Designing a minibinder against a bacterial nucleotidyltransferase domain

A tryptophan on a loop, close to several acidic residues, marks one end of the site on this target, a bacterial protein containing a polymerase beta nucleotidyltransferase domain. From there the site runs across strands bearing aspartates and aromatic rings to a group of helices. The binder is a 64-residue minibinder with two helices.

Target sequence: MELDTVTVTQRKEALERELHRIIATLIEQYKPEKIILFGSLATGRMHEWSDIDLLIIKETDKRPLDRPTDIMAMRNYPRIAMDIFIYTPQELAYLMKHGSQFIEEILEQGKVLYEKDNQGVASSSA

Starting binder: SEKEKKIIKLISNYIEKTIKLIEIIIKDYEKYKGSSIYDQIFRIQLSTLLSLFPFFIYRLKKLL

The predicted pose of the binder on its target:
């Protein structure tokens, strides 16, 4: 067994601990509609440099470029590398309707880690 | 040094993800060109591409 294999195992365990922590923090502080894990942690193609890739579905009036600020301002923002993409439910639906390759790959290979029950705010307003 | 190697790997990862998103934008252009659908797809995907930068900077600052 190579040293790189041991390092990848240690990296995977660290990412999983931080993933668990960040999911709890996101639910508590950001209150998203859905969280989807994708990328190397979801597919298992890990290396010592792997990071956490999240697609977050969040109802918000913020411009897309301003949305990361809310995540980065959270208390206990994680110490491990993360890329977070934030779409509204409407943006997700639009991309799904039109067959965006990016979204199709995420939905095919990713794992839904959290989904708010009913998304009742949008449904009840109809 | 190990610090420099980590910084180079961080930059390489950011570049790789950026290129992948650019490839997706190009593919969608070919698929939707000449339609209003492309304009909204483009805006969402461009925002996705640009949103990588704040997280990249955050991680870079932690290594420096």
């Amino acid at each position: 067994m190579e040293l790189d294999t041991v390092t990848v195992t240690q990296r995977k365990e660290a990412l999983e601990r931080e993933l668990h922590r960040i999911i709890a923090t996101l639910i508590e502080q950001y209150k998203p509609e859905k969280i989807i894990l994708f990328g190397s942690l979801a597919t298992g193609r890990m290396h010592e440099w792997s990071d956490i890739d999240l697609l977050i579905i969040k109802e918000t009036d913020k411009r897309p470029l301003d949305r990361p600020t809310d995540i980065m301002a959270m208390r206990n923002y994680p110490r491990i590398a993360m890329d977070i993409f934030i779409y509204t439910p409407q943006e997700l639906a639009y991309l799904m309707k039109h067959g965006s390759q990016f979204i199709e790959e995420i939905l095919e290979q990713g794992k839904v880690l959290y989904e708010k029950d009913n998304q009742g705010v949008a449904s009840s307003s109809a | 040094s190990e610090k420099e190697k980590k910084i180079i790997k961080l930059i390489s990862n950011y570049i790789e993800k950026t290129i992948k998103l650019i490839e997706i934008i190009i593919k969608d252009y070919e698929k939707y060109k000449g339609s209003s659908i492309y304009d909204q797809i483009f805006r969402i995907q461009l925002s996705t591409l640009l949103s990588l930068f704040p997280f990249f900077i955050y991680r870079l600052k932690k290594l420096l």

All structures and effects on binding described here are computed predictions, not measurements. Each round applies mutations to the best design so far and is compared with it. Mutations made together share the credit or blame.

At the start, the binder's first helix stretches from the target's W49, past the acidic D51, D53 and D83, to F102. Its second helix lies across the target's Y94, Y87 and F85 and continues toward M72 and Y77.

Round 1 introduces K27R, K31R and T48L, and affinity for the target will probably decrease. The variant cannot be placed reliably on the target. The arginines preserve charge on the first helix, but leucine removes the hydroxyl with which binder T48, lying against the target's F85 and F102, hydrogen bonds to Y87. That loss is a plausible cause.

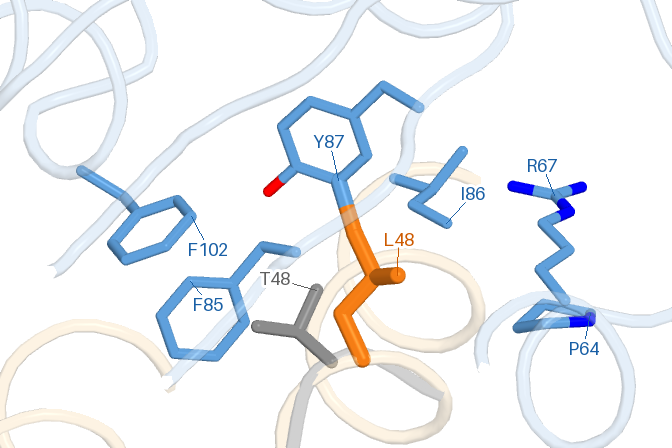
T48L near the target's F85, Y87 and F102, with the old side chain in gray, the new one in orange and target residues in blue. Throughout, dashed lines are the polar contacts of just the one model drawn; a bond that most other predictions lack is treated as absent in the text.

What K17N and T48R produce in round 2 is weaker predicted binding, with no dependable model of the complex. Binder K17 forms salt bridges with the target's D51, D53 and D83, which a short, neutral asparagine cannot do. Arginine at 48 brings bulk and charge to an aromatic patch. Either could hurt.

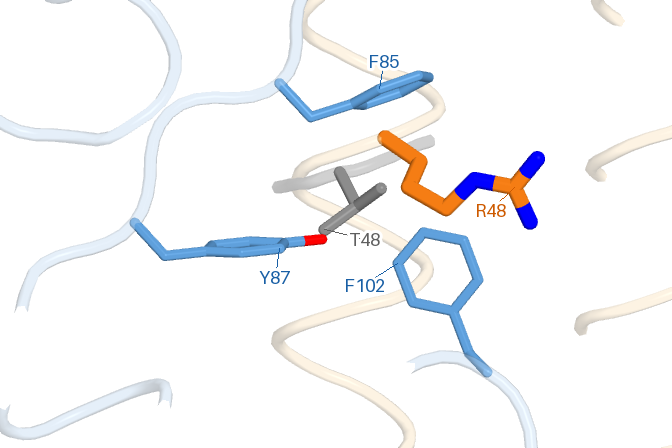
T48R with the target's F85, Y87 and F102.

For the E16Y, F55Q and Y58F variant of round 3, predicted affinity improves. Binder F55, on the second helix, fills a hydrophobic patch including the target's P68, M72, Y77 and I84. Glutamine gives up most of that contact but hydrogen bonds to the backbone of I84, perhaps satisfying an exposed strand edge. Binder F58 touches the target's M72 and Y77 as the tyrosine did, while neither residue at 16 makes a steady contact. All three mutations are carried forward.

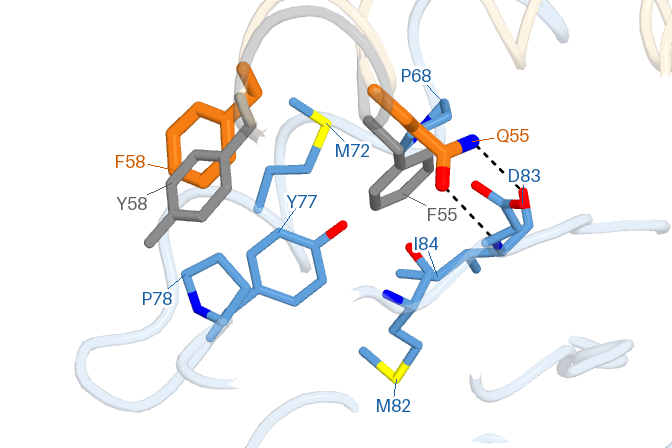
F55Q and Y58F with the target's M72, Y77 and I84.

With L21F and K31R in round 4, the binder is expected to hold the target about as firmly. The new ring at 21 rests on the target's F102, as leucine did, and R31 hydrogen bonds to the backbone of G99, which lysine only grazed. Binder T48 trades contact with the target's F102 for more with Y87. The changes may cancel, and neither mutation is kept.

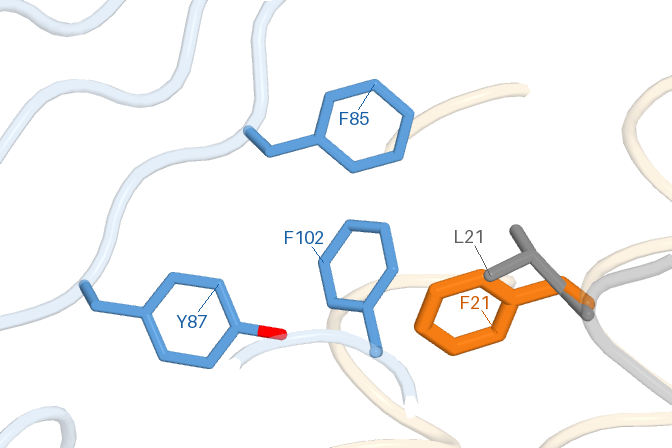
L21F with the target's F85, Y87 and F102.

Round 5 examines S12K and R59K, and predicted binding is enhanced. Serine at 12 has no steady partner, whereas the longer lysine lies against the target's W49, a favorable pairing of cation and aromatic ring. At 59, lysine keeps the salt bridge to the target's D83 but loses arginine's hydrogen bonds to Y77 and the M82 backbone. Both mutations join the best design so far.

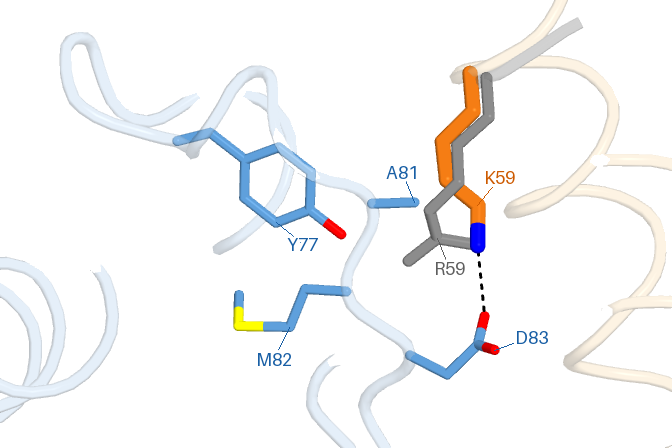
R59K with the target's Y77, A81, M82 and D83.

If K9L and Y16K are made, as in round 6, affinity will probably stay put. Leucine at 9 still touches the target's W49 but no longer E48, and position 16 loses its faint contact with W49. Binder K12 and N13 also lose interactions with that tryptophan, so this end of the interface seems forgiving. The mutations are set aside.

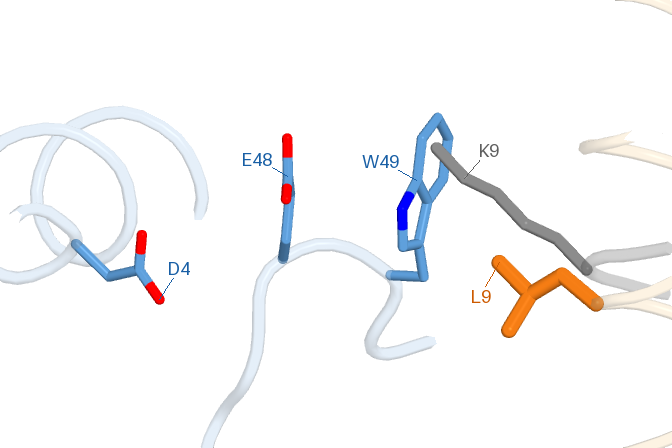
K9L with the target's E48 and W49.

In round 7, Y16I, D28T and Q55T produce much weaker predicted binding, and the binder's position becomes uncertain. Binder D28 hydrogen bonds to the backbone of the target's Q101, as Q55 does to that of I84. Short, branched threonines may reproduce neither bond. Position 16, marginal at the interface, is a less likely cause.

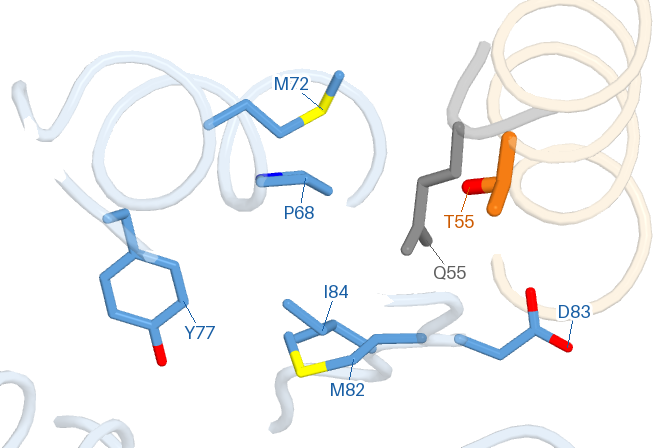
Q55T with the target's M72, D83 and I84.

For the L10N and K17R variant of round 8, predicted affinity declines sharply, leaving no trustworthy arrangement to inspect. Binder L10 only brushes the target's A81, while K17 pairs with D53 and D83. Arginine keeps the charge, so its broader tip may fit poorly there, or asparagine at 10 may destabilize the first helix.

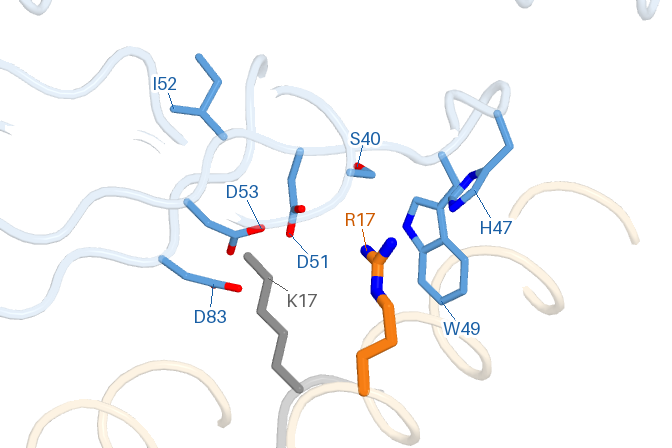
K17R with the target's D51, D53 and D83.

With K9R and L50A in round 9, the modelled binder holds the target about as firmly. Binder R9 stays on the target's W49 but leaves E48, and A50 still reaches L65 despite its smaller size. Neither position appears demanding, and the best design so far stands.

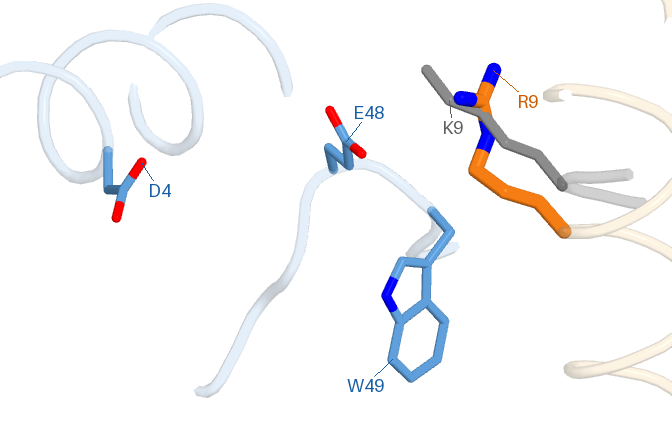
K9R with the target's E48 and W49.

Round 10 examines Q45K and Q55R, and predicted binding is greatly diminished. No reliable complex emerges. Both binder glutamines make hydrogen bonds, Q45 to the target's S100 and Q55 to the I84 backbone. Their longer, positive replacements can donate hydrogen bonds but cannot accept them, which may matter at either site.

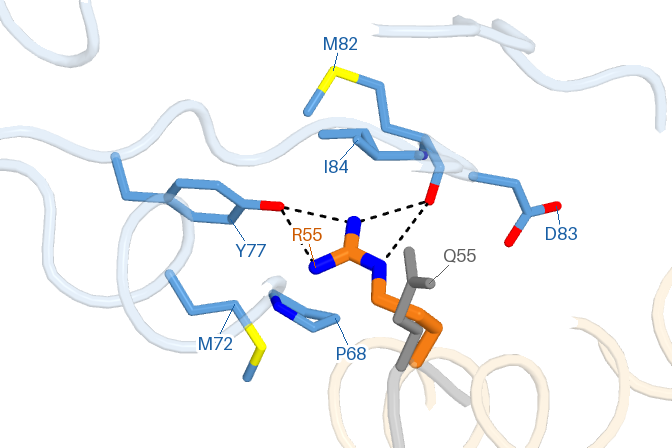
Q55R with the target's M72, D83 and I84.

Given K17L and L52E in round 11, affinity will probably decrease steeply. The binder finds no convincing placement. Leucine at 17 removes the salt bridges to the target's D53 and D83, while glutamate replaces the binder leucine lying against D83 and F85. Both make the binder more negative beside an acidic surface, so repulsion is a reasonable inference.

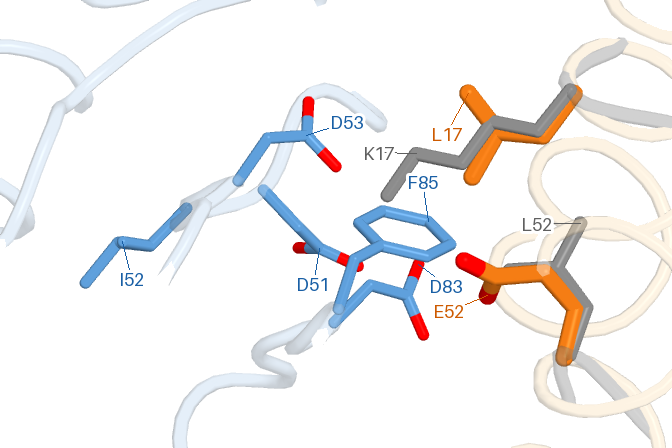
K17L and L52E, laid onto the earlier design's pose, with the target's D51, D53, D83 and F85.

What N13Q and D28E produce in round 12 is weaker predicted binding. Each lengthens a first-helix side chain by one carbon. Position 13 loses its hydrogen bond to the backbone of the target's W49, and position 28 loses its bond to the Q101 backbone, leaving only glancing contacts. Length seems to matter even when the functional group is unchanged.

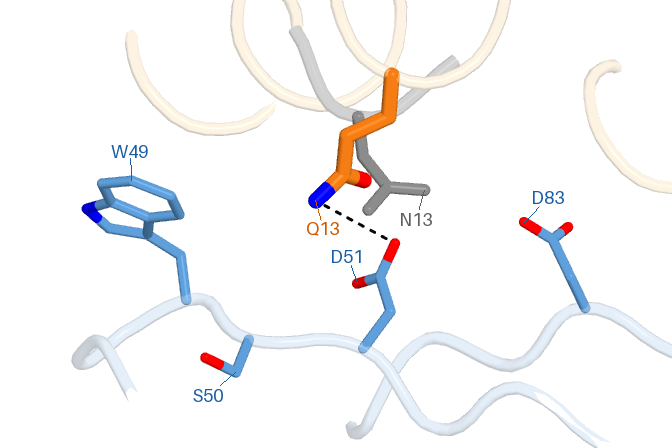
N13Q with the target's W49, S50 and D51.

For the Y32I and Q55L variant of round 13, predicted affinity falls a long way, and the model cannot settle on a bound arrangement. Neither aliphatic side chain can make the earlier hydrogen bonds, from binder Y32 to the target's H98 backbone and from Q55 to the I84 backbone. Yet the starting design manages with nonpolar phenylalanine at 55, so polarity is not the whole explanation.

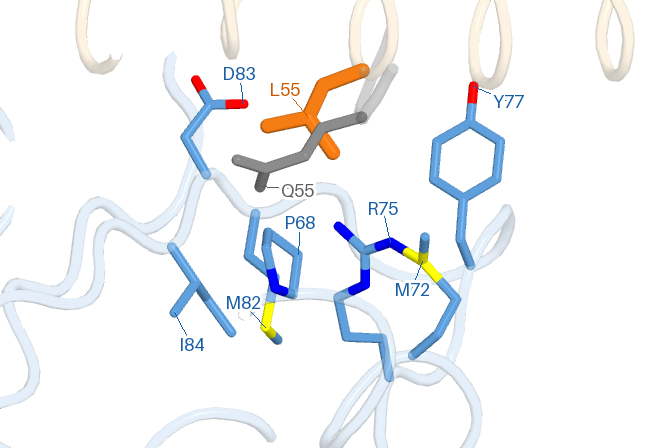
Q55L with the target's M72, Y77 and I84.

With F58G and K59R in round 14, the binder is expected to hold the target less firmly. Restored R59 keeps the salt bridge to the target's D83 and regains the M82 backbone bond. Glycine, however, removes the ring covering the target's M72 and Y77 and tends to destabilize helices, making it the likelier cause.

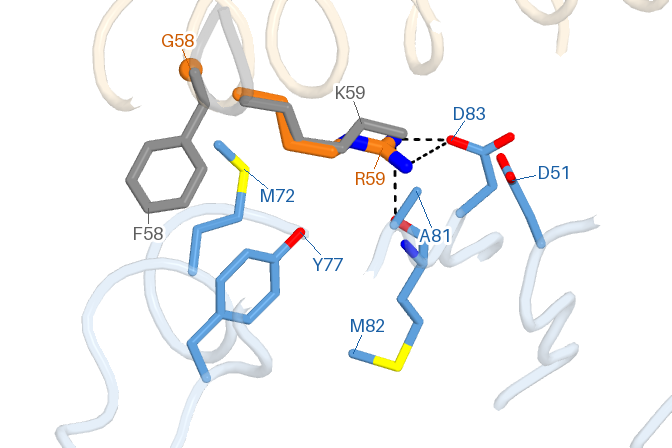
F58G and K59R with the target's M72, Y77, M82 and D83.

Round 15 examines D28I, S47W and K59I. Predicted binding is severely diminished, and the geometry of the complex is in doubt. The isoleucines cannot make the hydrogen bond to the target's Q101 backbone or the salt bridge to D83. Tryptophan may also crowd the target's P64, which the small serine already touches.

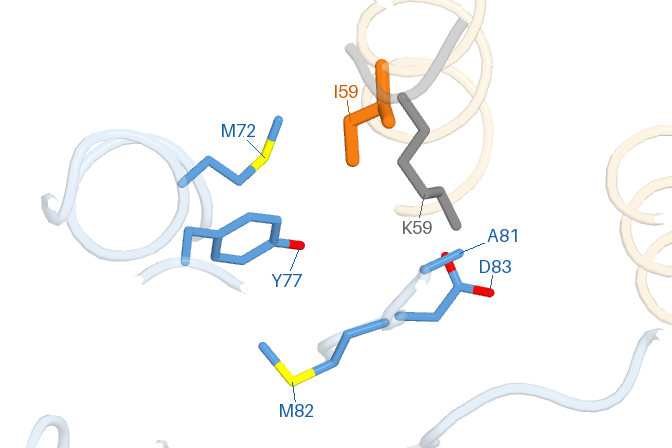
K59I, laid onto the earlier design's pose, with the target's A81, M82 and D83.

If I37A and Q45E are made, as in round 16, affinity will probably increase. Binder A37 still touches the target's H98, and its backbone now hydrogen bonds to Y94, while binder I41 also reaches H98. The second helix may be settling more snugly. Glutamate at 45 preserves the hydrogen bond to the target's S100. Both mutations are carried forward.

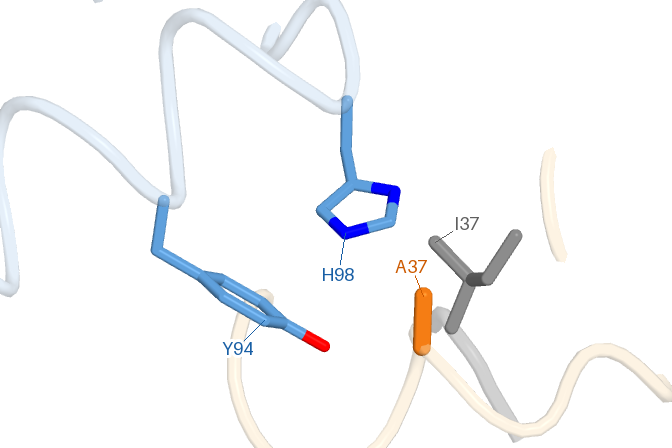
I37A with the target's Y94 and H98.

In round 17, Y32R and Q55S produce weaker predicted binding. Arginine at 32 retains tyrosine's hydrogen bonds to the backbone of the target's H98 and G99. Serine at 55 bonds to the target's D83 in place of the I84 backbone, suggesting that it is too short to do glutamine's job. Binder N13 also loses its bond to the target's W49 backbone.

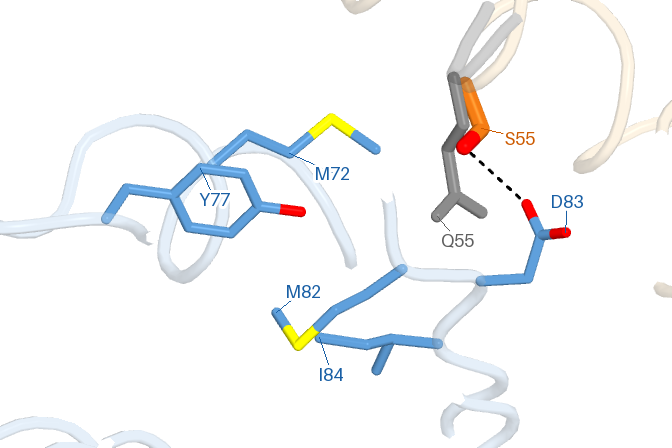
Q55S with the target's D83 and I84.

For the N13H and A37L variant of round 18, predicted affinity declines greatly. Binder H13 hydrogen bonds to the target's D51 and D83 but abandons W49, and binder K59 loses a salt bridge to D51. Leucine at 37 keeps alanine's contacts. Disruption around the acidic loop is plausible, though the contacts do not explain so large a drop.

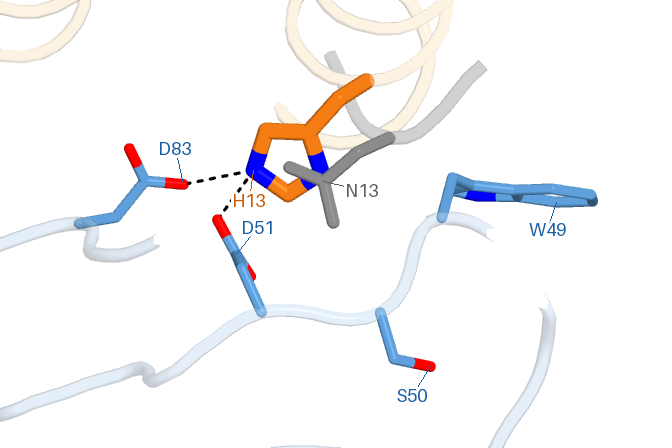
N13H with the target's W49, D51 and D83.

With Y32L and K62N in round 19, the binder is predicted to hold the target more firmly. Leucine at 32 gives up the hydrogen bonds to the target's H98 and G99 backbone, so these appear dispensable. At the end of the second helix, lysine has no steady partner, whereas N62 rests against the target's R79 and hydrogen bonds to its backbone. Removing a positive charge near that arginine may also help. Both mutations are kept.

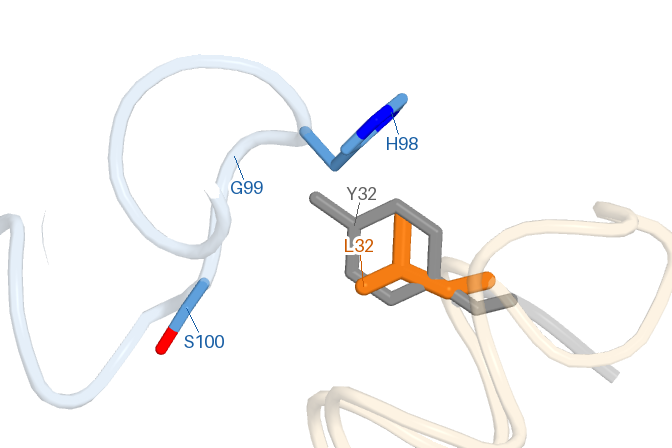
Y32L with the target's H98, G99 and S100.

This is the best design overall, with a confidently modelled interface and far stronger predicted binding than the start. It carries S12K, E16Y, Y32L, I37A, Q45E, F55Q, Y58F, R59K and K62N.

Final binder: SEKEKKIIKLIKNYIYKTIKLIEIIIKDYEKLKGSSAYDQIFRIELSTLLSLFPQFIFKLKNLL

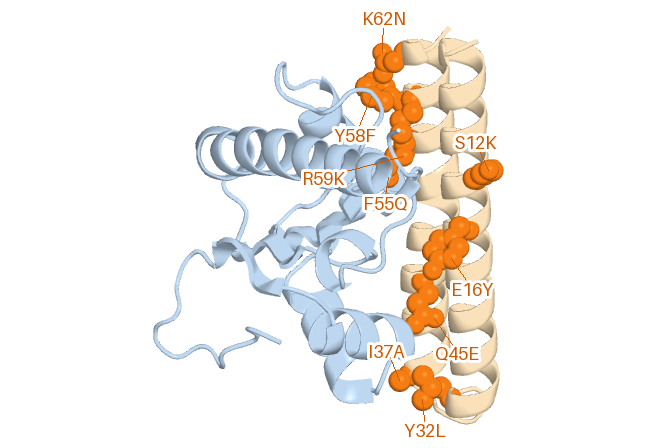
The final complex, with the target in pale blue, the binder in pale orange and side chains that differ from the start as orange spheres.

The predictions favor positive charge facing the target's D51, D53 and D83, supplied by lysines at binder positions 17 and 59. They also favor polar side chains of the right length to meet the target's backbone: binder N13 for W49, D28 for Q101, Q55 for I84 and N62 for R79. Binder T48 offers a small hydroxyl to the target's Y87, and E45 an acceptor for S100. Nonpolar contact comes from binder L21 on the target's F102, L52 on F85, I41 and I44 near L95, and the F58 ring over M72 and Y77, with a small alanine at 37 beside Y94.

Binder positions 9, 16, 21, 31 and 50 appear to allow some variation. Although no mutation is tested alone, the predictions argue against replacing K17, enlarging T48, changing N13, D28 or Q55, stripping the ring from 58, or adding negative charge beside the target's aspartates.